# Fitting a minibinder to the small subunit of nitrite reductase

The surface in question is a stretch of strands and loops, plus a little helix, on the small subunit of NAD(P)H nitrite reductase. Against it goes a helical minibinder of 91 residues. Every structure and binding outcome here is a computed prediction, with no measurement behind it.

The target sequence: MSQQWKAICKVTDIPVLGSRVVHRANQPNVAIFRNSEDKVFALLDRCPHKGGPLSQGIVFGERVACPLHNWNIQLDSGSAVAPDEGCTQKFSVKLEDGQVYLDAAELNVIMLSEAAAA

The starting binder: QKLKEEYDFLAEQIADYFMEQFGLEKYSRKDVVKALKEALKQSSESVIELMKEFAKKKSFKDRQKLFKENPELVREFLRLLERNLHYIQNQ

Predicted structure:
Amino acid sequence: MSQQWKAICKVTDIPVLGSRVVHRANQPNVAIFRNSEDKVFALLDRCPHKGGPLSQGIVFGERVACPLHNWNIQLDSGSAVAPDEGCTQKFSVKLEDGQVYLDAAELNVIMLSEAAAA
Amino acid sequence: QKLKEEYDFLAEQIADYFMEQFGLEKYSRKDVVKALKEALKQSSESVIELMKEFAKKKSFKDRQKLFKENPELVREFLRLLERNLHYIQNQ
Repeated sequence: MSQQWKAICKVTDIPVLGSRVVHRANQPNVAIFRNSEDKVFALLDRCPHKGGPLSQGIVFGERVACPLHNWNIQLDSGSAVAPDEGCTQKFSVKLEDGQVYLDAAELNVIMLSEAAAA
Repeated sequence: QKLKEEYDFLAEQIADYFMEQFGLEKYSRKDVVKALKEALKQSSESVIELMKEFAKKKSFKDRQKLFKENPELVREFLRLLERNLHYIQNQ
């Protein structure tokens, strides 16, 4: 009851080194990224610098490059890579039999101040 | 032979951008250049043409714009680059 996983897509539905966007009513989009080792990450689709859509960025290793000003954002934390500062919200991901799940409670909660500050 | 020399030159021209843009600080520049050369040899004609056009751009911003406009080709090249970096690291 305390944690509920929502099925989103198959890993194979996510472009390699790219992302898939999860749209939410009246809330910012969530970007789900896939690297070349089929690791999956989920972040708020908003770069901590100027709000650029991280989903349009290019993934490499465990980072995504924001398309506006090329800040590298760490996919496992949502934090900008030094010397840049700031973070965006990270969403919990579960993989089971090639299926991607997100935490339903996280999808329904707006954590604007903490996500922007962390 | 002529194509091999062209890839050597091209890899050297693009290495600094890739190291900065894609966070390759854990690799030596020599290893990055070597991996770029191998990735170019393994690349499609469209990817090679993109990298040649990229090398002609003089500013970081123009280079970023070119890659932003061609994301699928960039991703194709980065897959090859990553495979070659892993190979070199495991020697």

Each variant is built on the best design so far, the working design, and compared with it. At first that is the starting binder, which has no reliably predicted position on the target.

## The strand face at target Ile58 and Phe60

With E25W/Q64Y/L78M, the binder is predicted to bind about as tightly as before. In the model, Tyr64 on helix 4 hydrogen-bonds to the backbone of target Gln56 and rests against Gln56 and Pro67. Met78 on helix 5 meets target Phe60, while Trp25, in a loop, finds no lasting partner. These contacts bring no clear gain, and the mutations are dropped.

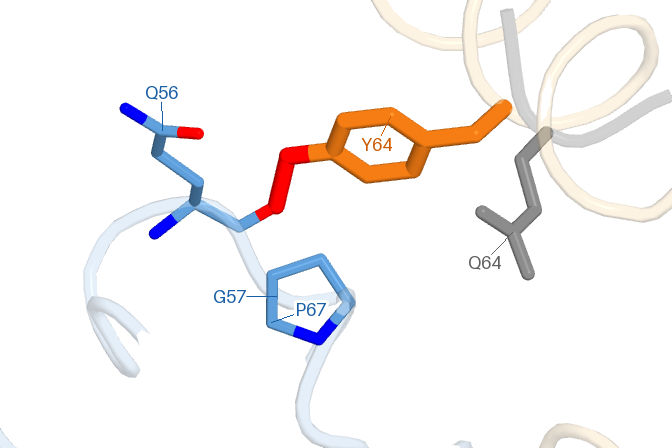
Q64Y near target Gln56 and Pro67, with the old binder overlaid on the new pose; old side chains are gray, new ones orange and target residues blue. These views use one predicted model apiece and draw its polar contacts as dashes; the description keeps to bonds found in a majority of the models.

In the Q21R/L24M/L78F variant, predicted recognition of the target is better. Arg21 on helix 1 makes backbone hydrogen bonding contact with target Asn70 and Asn72 and leans on Asn70. Met24, in the following loop, lies against target Phe60, and Phe78 covers both Ile58 and Phe60. Burying these exposed hydrophobic side chains plausibly anchors the binder, though no single mutation can take the credit. This becomes the working design.

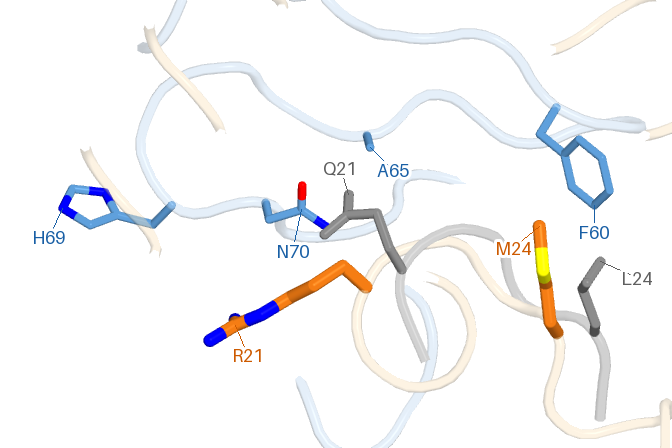
Q21R and L24M beside target Phe60, Ala65, His69 and Asn70.

Benchmarked against the working design, R21N/M24I/F78L ranks far lower for predicted binding, and no longer docks convincingly. It shortens the arginine by target Asn70, replaces the flexible methionine on Phe60 with a branched side chain, and removes the ring over Ile58 and Phe60. Any of these could be responsible, and all are discarded.

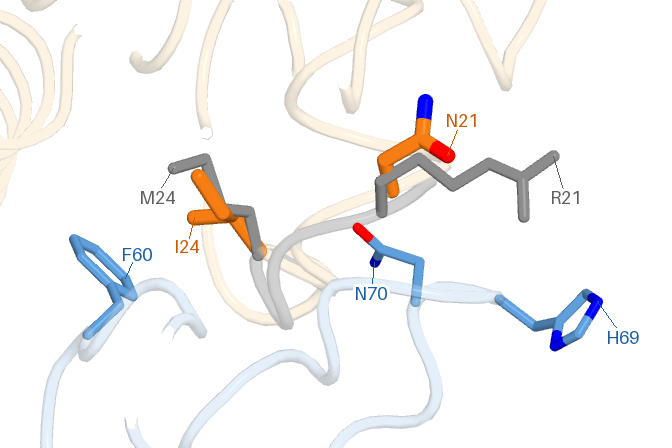
R21N and M24I overlaid on the earlier pose, near target Phe60, His69 and Asn70.

## Along helix 5

With H86K, the binder is predicted to hold the target more tightly. His86 has no consistent partner, whereas Lys86 forms a salt bridge with target Glu37. Lysine is longer and more dependably positive than histidine, which probably suits this acidic loop. The working design keeps it.

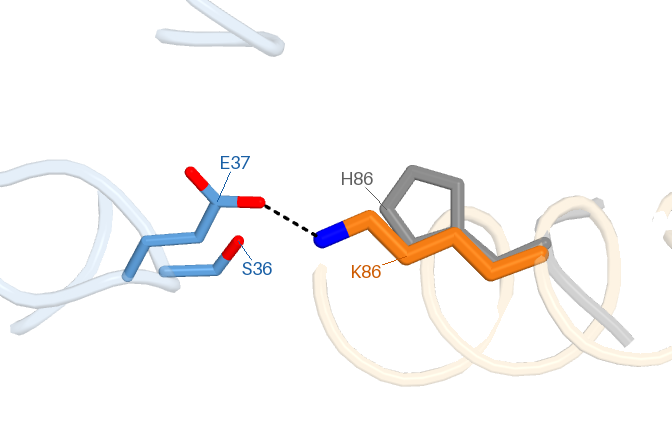
H86K beside target Ser36 and Glu37.

In the F78Y variant, modelled recognition is far poorer. Phe78 sits on target Ile58 and Phe60, but with tyrosine there the binder has no dependable placement. The only addition is a hydroxyl, which may crowd the site or be buried without a hydrogen-bond partner. Phenylalanine stays.

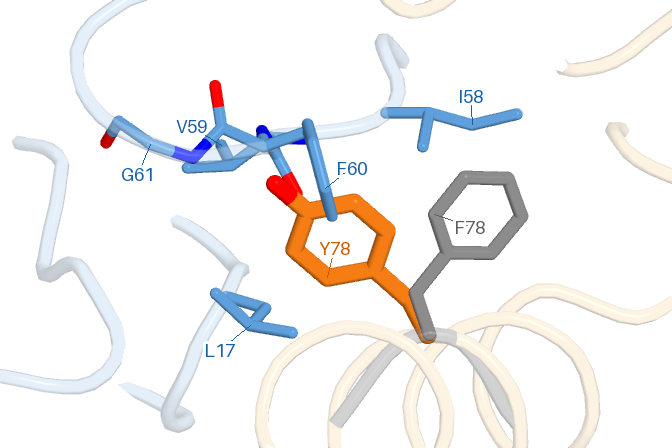
F78Y overlaid on the earlier pose, among target Leu17, Ile58, Phe60 and Gly61.

Against the working design, R75L ranks far lower for predicted binding. Arg75 lies along target Pro15 and Leu17, and the leucine variant cannot be placed with any certainty. Leucine might seem a natural match for such nonpolar partners, but arginine offers a longer carbon stem and a tip that is comfortable in water. One or both may matter here, and Arg75 remains.

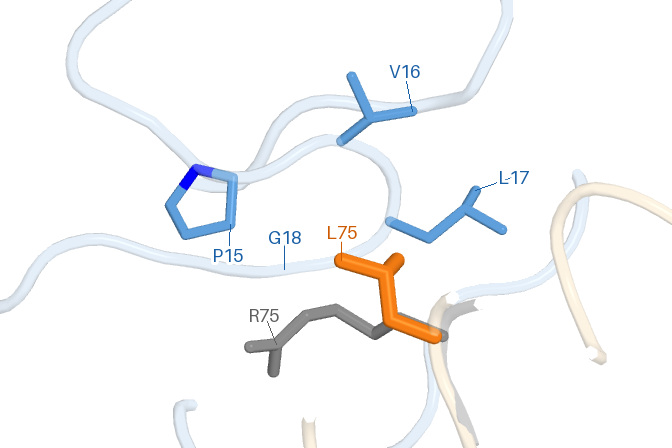
R75L overlaid on the earlier pose, beside target Pro15, Val16 and Leu17.

## Around target Ala65, Phe60 and Ser36

With F22W/K68R/E82K, the binder is expected to bind much less tightly, and its docking becomes uncertain. In the working design, loop residue Phe22 rests on target Ile58 and Ala65, and Lys68 on helix 4 only grazes Gln56 and Pro67. Glu82 on helix 5 hydrogen-bonds to target Ser36 and touches Phe60. A bulkier ring at 22 or the reversed charge at 82 could each be disruptive. The set is rejected.

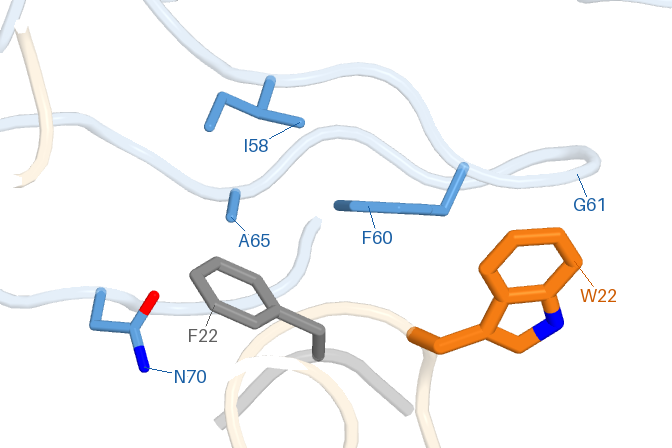
F22W near target Ile58, Phe60, Ala65 and Asn70.

In the F22L/R79P/L85N variant, predicted recognition is much poorer, with no settled binding position. The binder gives up its ring on target Ile58 and Ala65, the arginine lying on Val16 and Leu17, and the leucine against Phe60. Proline at 79 is also likely to distort helix 5, since it cannot donate a backbone hydrogen bond. With so many possible causes, none can be singled out, and nothing is kept.

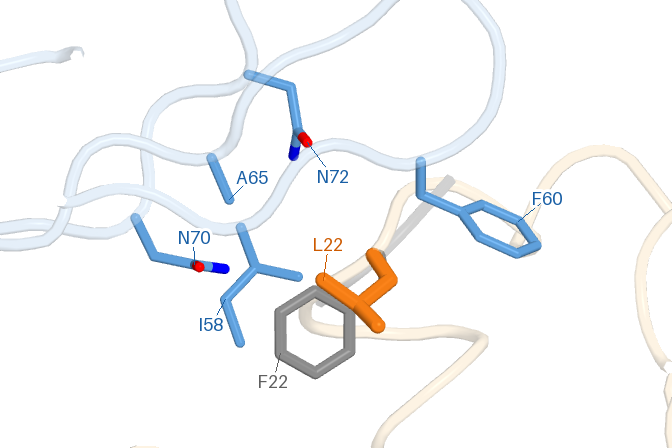
F22L near target Ile58, Phe60, Ala65 and Asn70.

Next to the working design, K68Q/E82D/L85Y ranks far lower in the binding prediction and yields no trustworthy complex. Aspartate keeps the charge of Glu82 but may fall short of target Ser36, while tyrosine may be too large for the spot Leu85 fills beside target Phe60. Binder position 68 has little contact to lose, although its part is not isolated. These mutations are set aside.

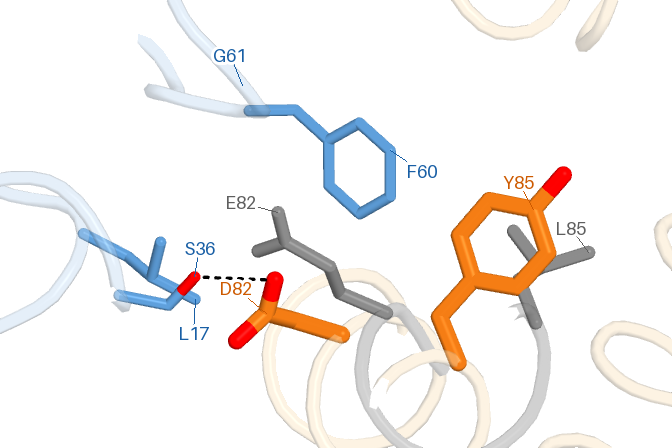
E82D and L85Y near target Leu17, Ser36 and Phe60.

## The flanks at target Pro15 and Asn70

With M24L/F67Y/R75Q, modelled binding is far weaker, and the binder has no clear resting place. Met24 on target Phe60 reverts to leucine, Phe67 of helix 4 gains a hydroxyl where it meets target Ile58, and Arg75 on Pro15 and Leu17 becomes shorter and neutral. The last change echoes R75L, but the other two could contribute as well. The working design is unchanged.

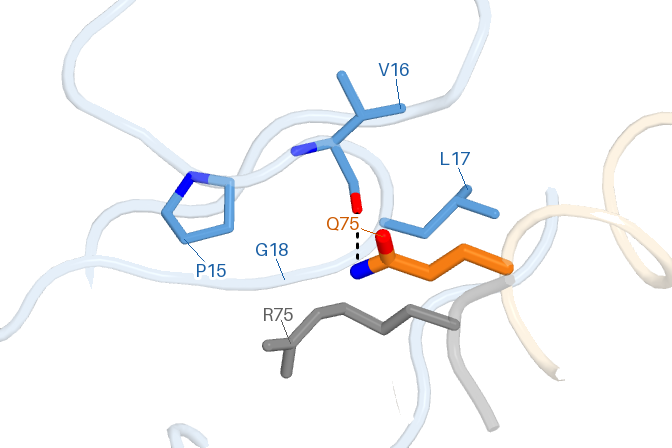
R75Q beside target Pro15, Val16, Leu17 and Gly18.

In the R21Y variant, predicted recognition is poorer. Tyr21 preserves the backbone hydrogen bonding with target Asn70 and Asn72 and still leans on Asn70, so the local contacts do not explain the decline. Elsewhere, binder Arg75 loses touch with target Pro15, which may reflect a small shift of the whole binder. Arg21 is retained.

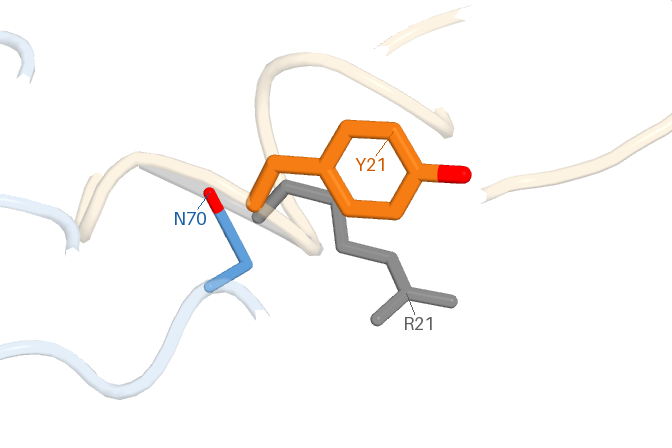
R21Y beside target Asn70.

Compared with the working design, R75S ranks far lower for computed binding, and no credible pose emerges. Serine is probably too short to reach target Pro15 and Leu17 as arginine does. Both a nonpolar and a small polar replacement have now fared badly on their own, which points to arginine's length, its charge, or both. It stays in place.

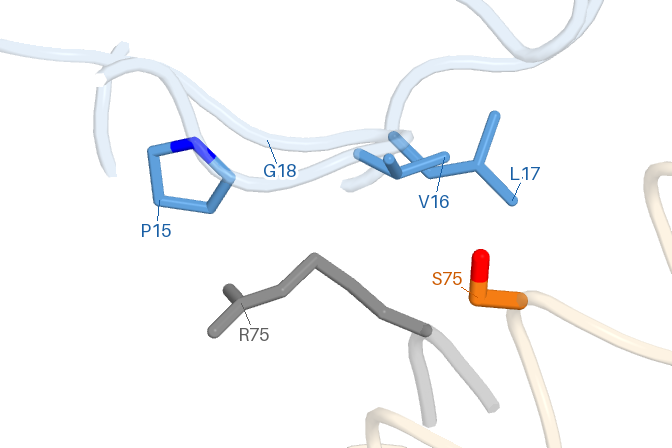
R75S beside target Pro15, Val16, Leu17 and Gly18.

## Target Gln56, Pro67 and their neighbors

With E38I/E49R/K68M, the binder is predicted to bind more tightly. Where Lys68 merely brushes target Gln56 and Pro67, Met68 settles against them, and the binder's own Phe60 picks up a contact with target Leu68. An uncharged, flexible chain should suit a proline ring. Binder positions 38 and 49, on helices 2 and 3, have no persistent target contact before or after, but could act through the fold or overall charge. Methionine is thus a plausible but unproven cause, and all three mutations join the working design.

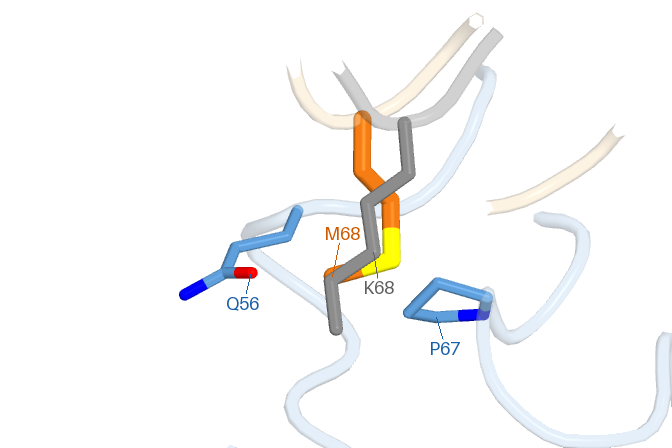
K68M beside target Gln56 and Pro67.

In the F22M/Y27N/E82D variant, modelled recognition is far poorer, and the binder's position is unresolved. It loses the Phe22 ring on target Ile58 and Ala65 and again shortens the Glu82 side chain that reaches Ser36. Binder Tyr27 makes no regular target contact, though it might support its own loop. The blame cannot be divided, and the variant is dropped.

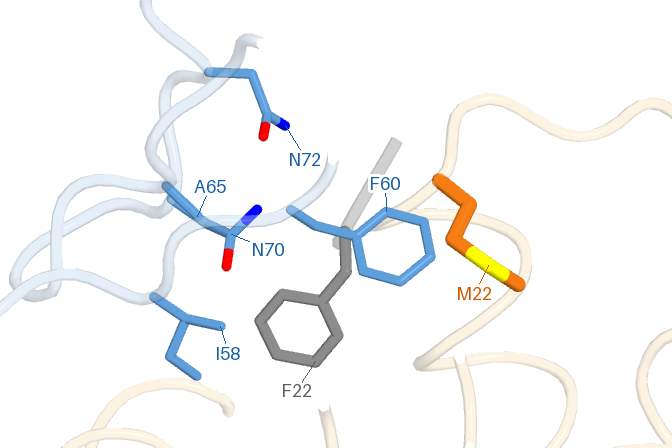
F22M overlaid on the earlier pose, near target Ile58, Phe60, Ala65 and Asn70.

## Where helices 4 and 5 meet the target

Benchmarked against the working design, R79Y ranks higher for predicted binding. Arg79 lies on target Val16 and Leu17, while Tyr79 keeps Val16 and exchanges Leu17 for Ser36. A broad ring with a polar tip may fit well between a nonpolar side chain and a polar one. Tyr79 is carried forward.

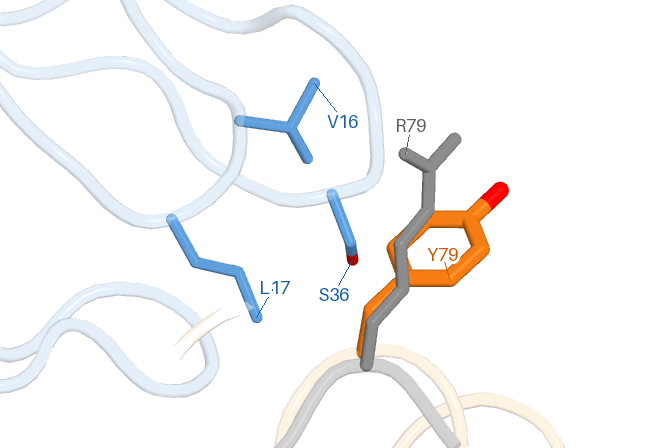
R79Y among target Val16, Leu17 and Ser36.

With Y17F/Q64H/I88L, the binder is expected to bind less tightly. His64 keeps the hydrogen bond that Gln64 makes to the backbone of target Pro67, adds one to Asn70, and packs against both residues. Binder Met68 also gains target Ile58, but Arg75 loses Pro15. Binder positions 17 and 88 have no stable target contact either way. The contacts give no clear reason for the decline, and a busier interface is evidently no guarantee of a better prediction. None of the mutations is kept.

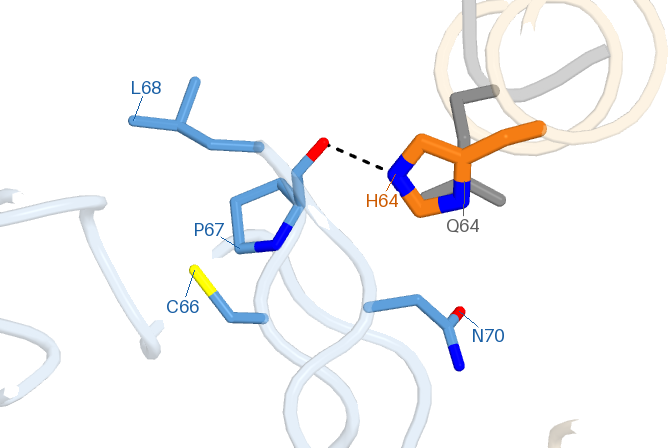
Q64H near target Cys66, Pro67, Leu68 and Asn70.

In the F78L variant, predicted recognition is far poorer. Leu78 still touches target Phe60 but no longer reaches Ile58. Binder Phe22 gains a contact with target Phe60, while Phe67 loses Ile58, Arg75 loses Pro15, and Arg21 loses its backbone hydrogen bond to Asn70. Such scattered changes suggest that the ring at 78 helps seat the entire binder. This mutation alone could also account for the earlier R21N/M24I/F78L result. Phe78 stays.

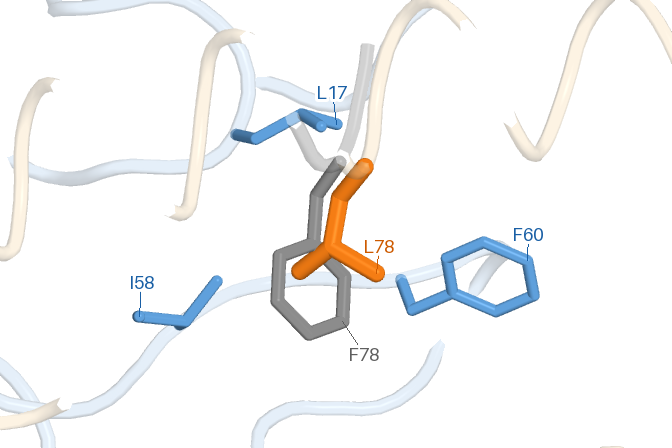
F78L beside target Leu17, Ile58 and Phe60.

## What the target wants

The best design is the one completed by R79Y. It carries Q21R/L24M/E38I/E49R/K68M/L78F/R79Y/H86K and is predicted to bind far better than the starting binder, with a confidently modelled interface.

Its sequence: QKLKEEYDFLAEQIADYFMERFGMEKYSRKDVVKALKIALKQSSESVIRLMKEFAKKKSFKDRQKLFMENPELVREFFYLLERNLKYIQNQ

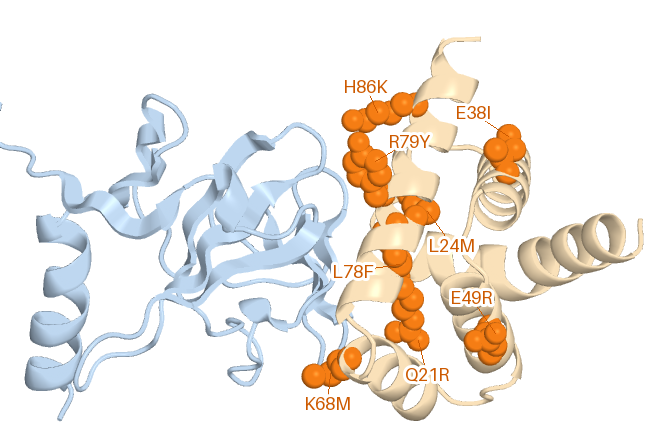
The final complex, with the target pale blue, the binder pale orange and the side chains that differ from the start as orange spheres.

Above all, the predictions favor hydrophobic cover for target Ile58 and Phe60. Binder Phe78 spans both. Phe22, Phe67 and Val74 gather on Ile58, and Met24 and Leu85 on Phe60. The evidence is firmest for phenylalanine at 78, while positions 22, 24, 67 and 85 change only alongside other mutations, and 74 is untested.

Along helix 5, the models favor a long arginine at 75 against target Pro15 and Leu17, tyrosine at 79 between Val16 and Ser36, and a positive lysine at 86 facing Glu37. Glu82, which hydrogen-bonds to target Ser36, looks worth keeping, though it is never changed alone.

On the other flank, arginine is preferred to tyrosine at binder position 21, beside target Asn70 and Asn72, and an uncharged methionine at 68 appears to suit Gln56 and Pro67. The final model also has binder Gln64 bonded to the backbone of target Pro67, binder Phe60 against target His69 and Asn70, and binder Glu25 in a salt bridge with target Arg63.

The predictions argue against shrinking the ring at 78 or giving it a hydroxyl, against shorter, neutral side chains at 75, and, more tentatively, against replacing Phe22 or Glu82. Even a swap that looks conservative can leave this binder without a convincing place on the target.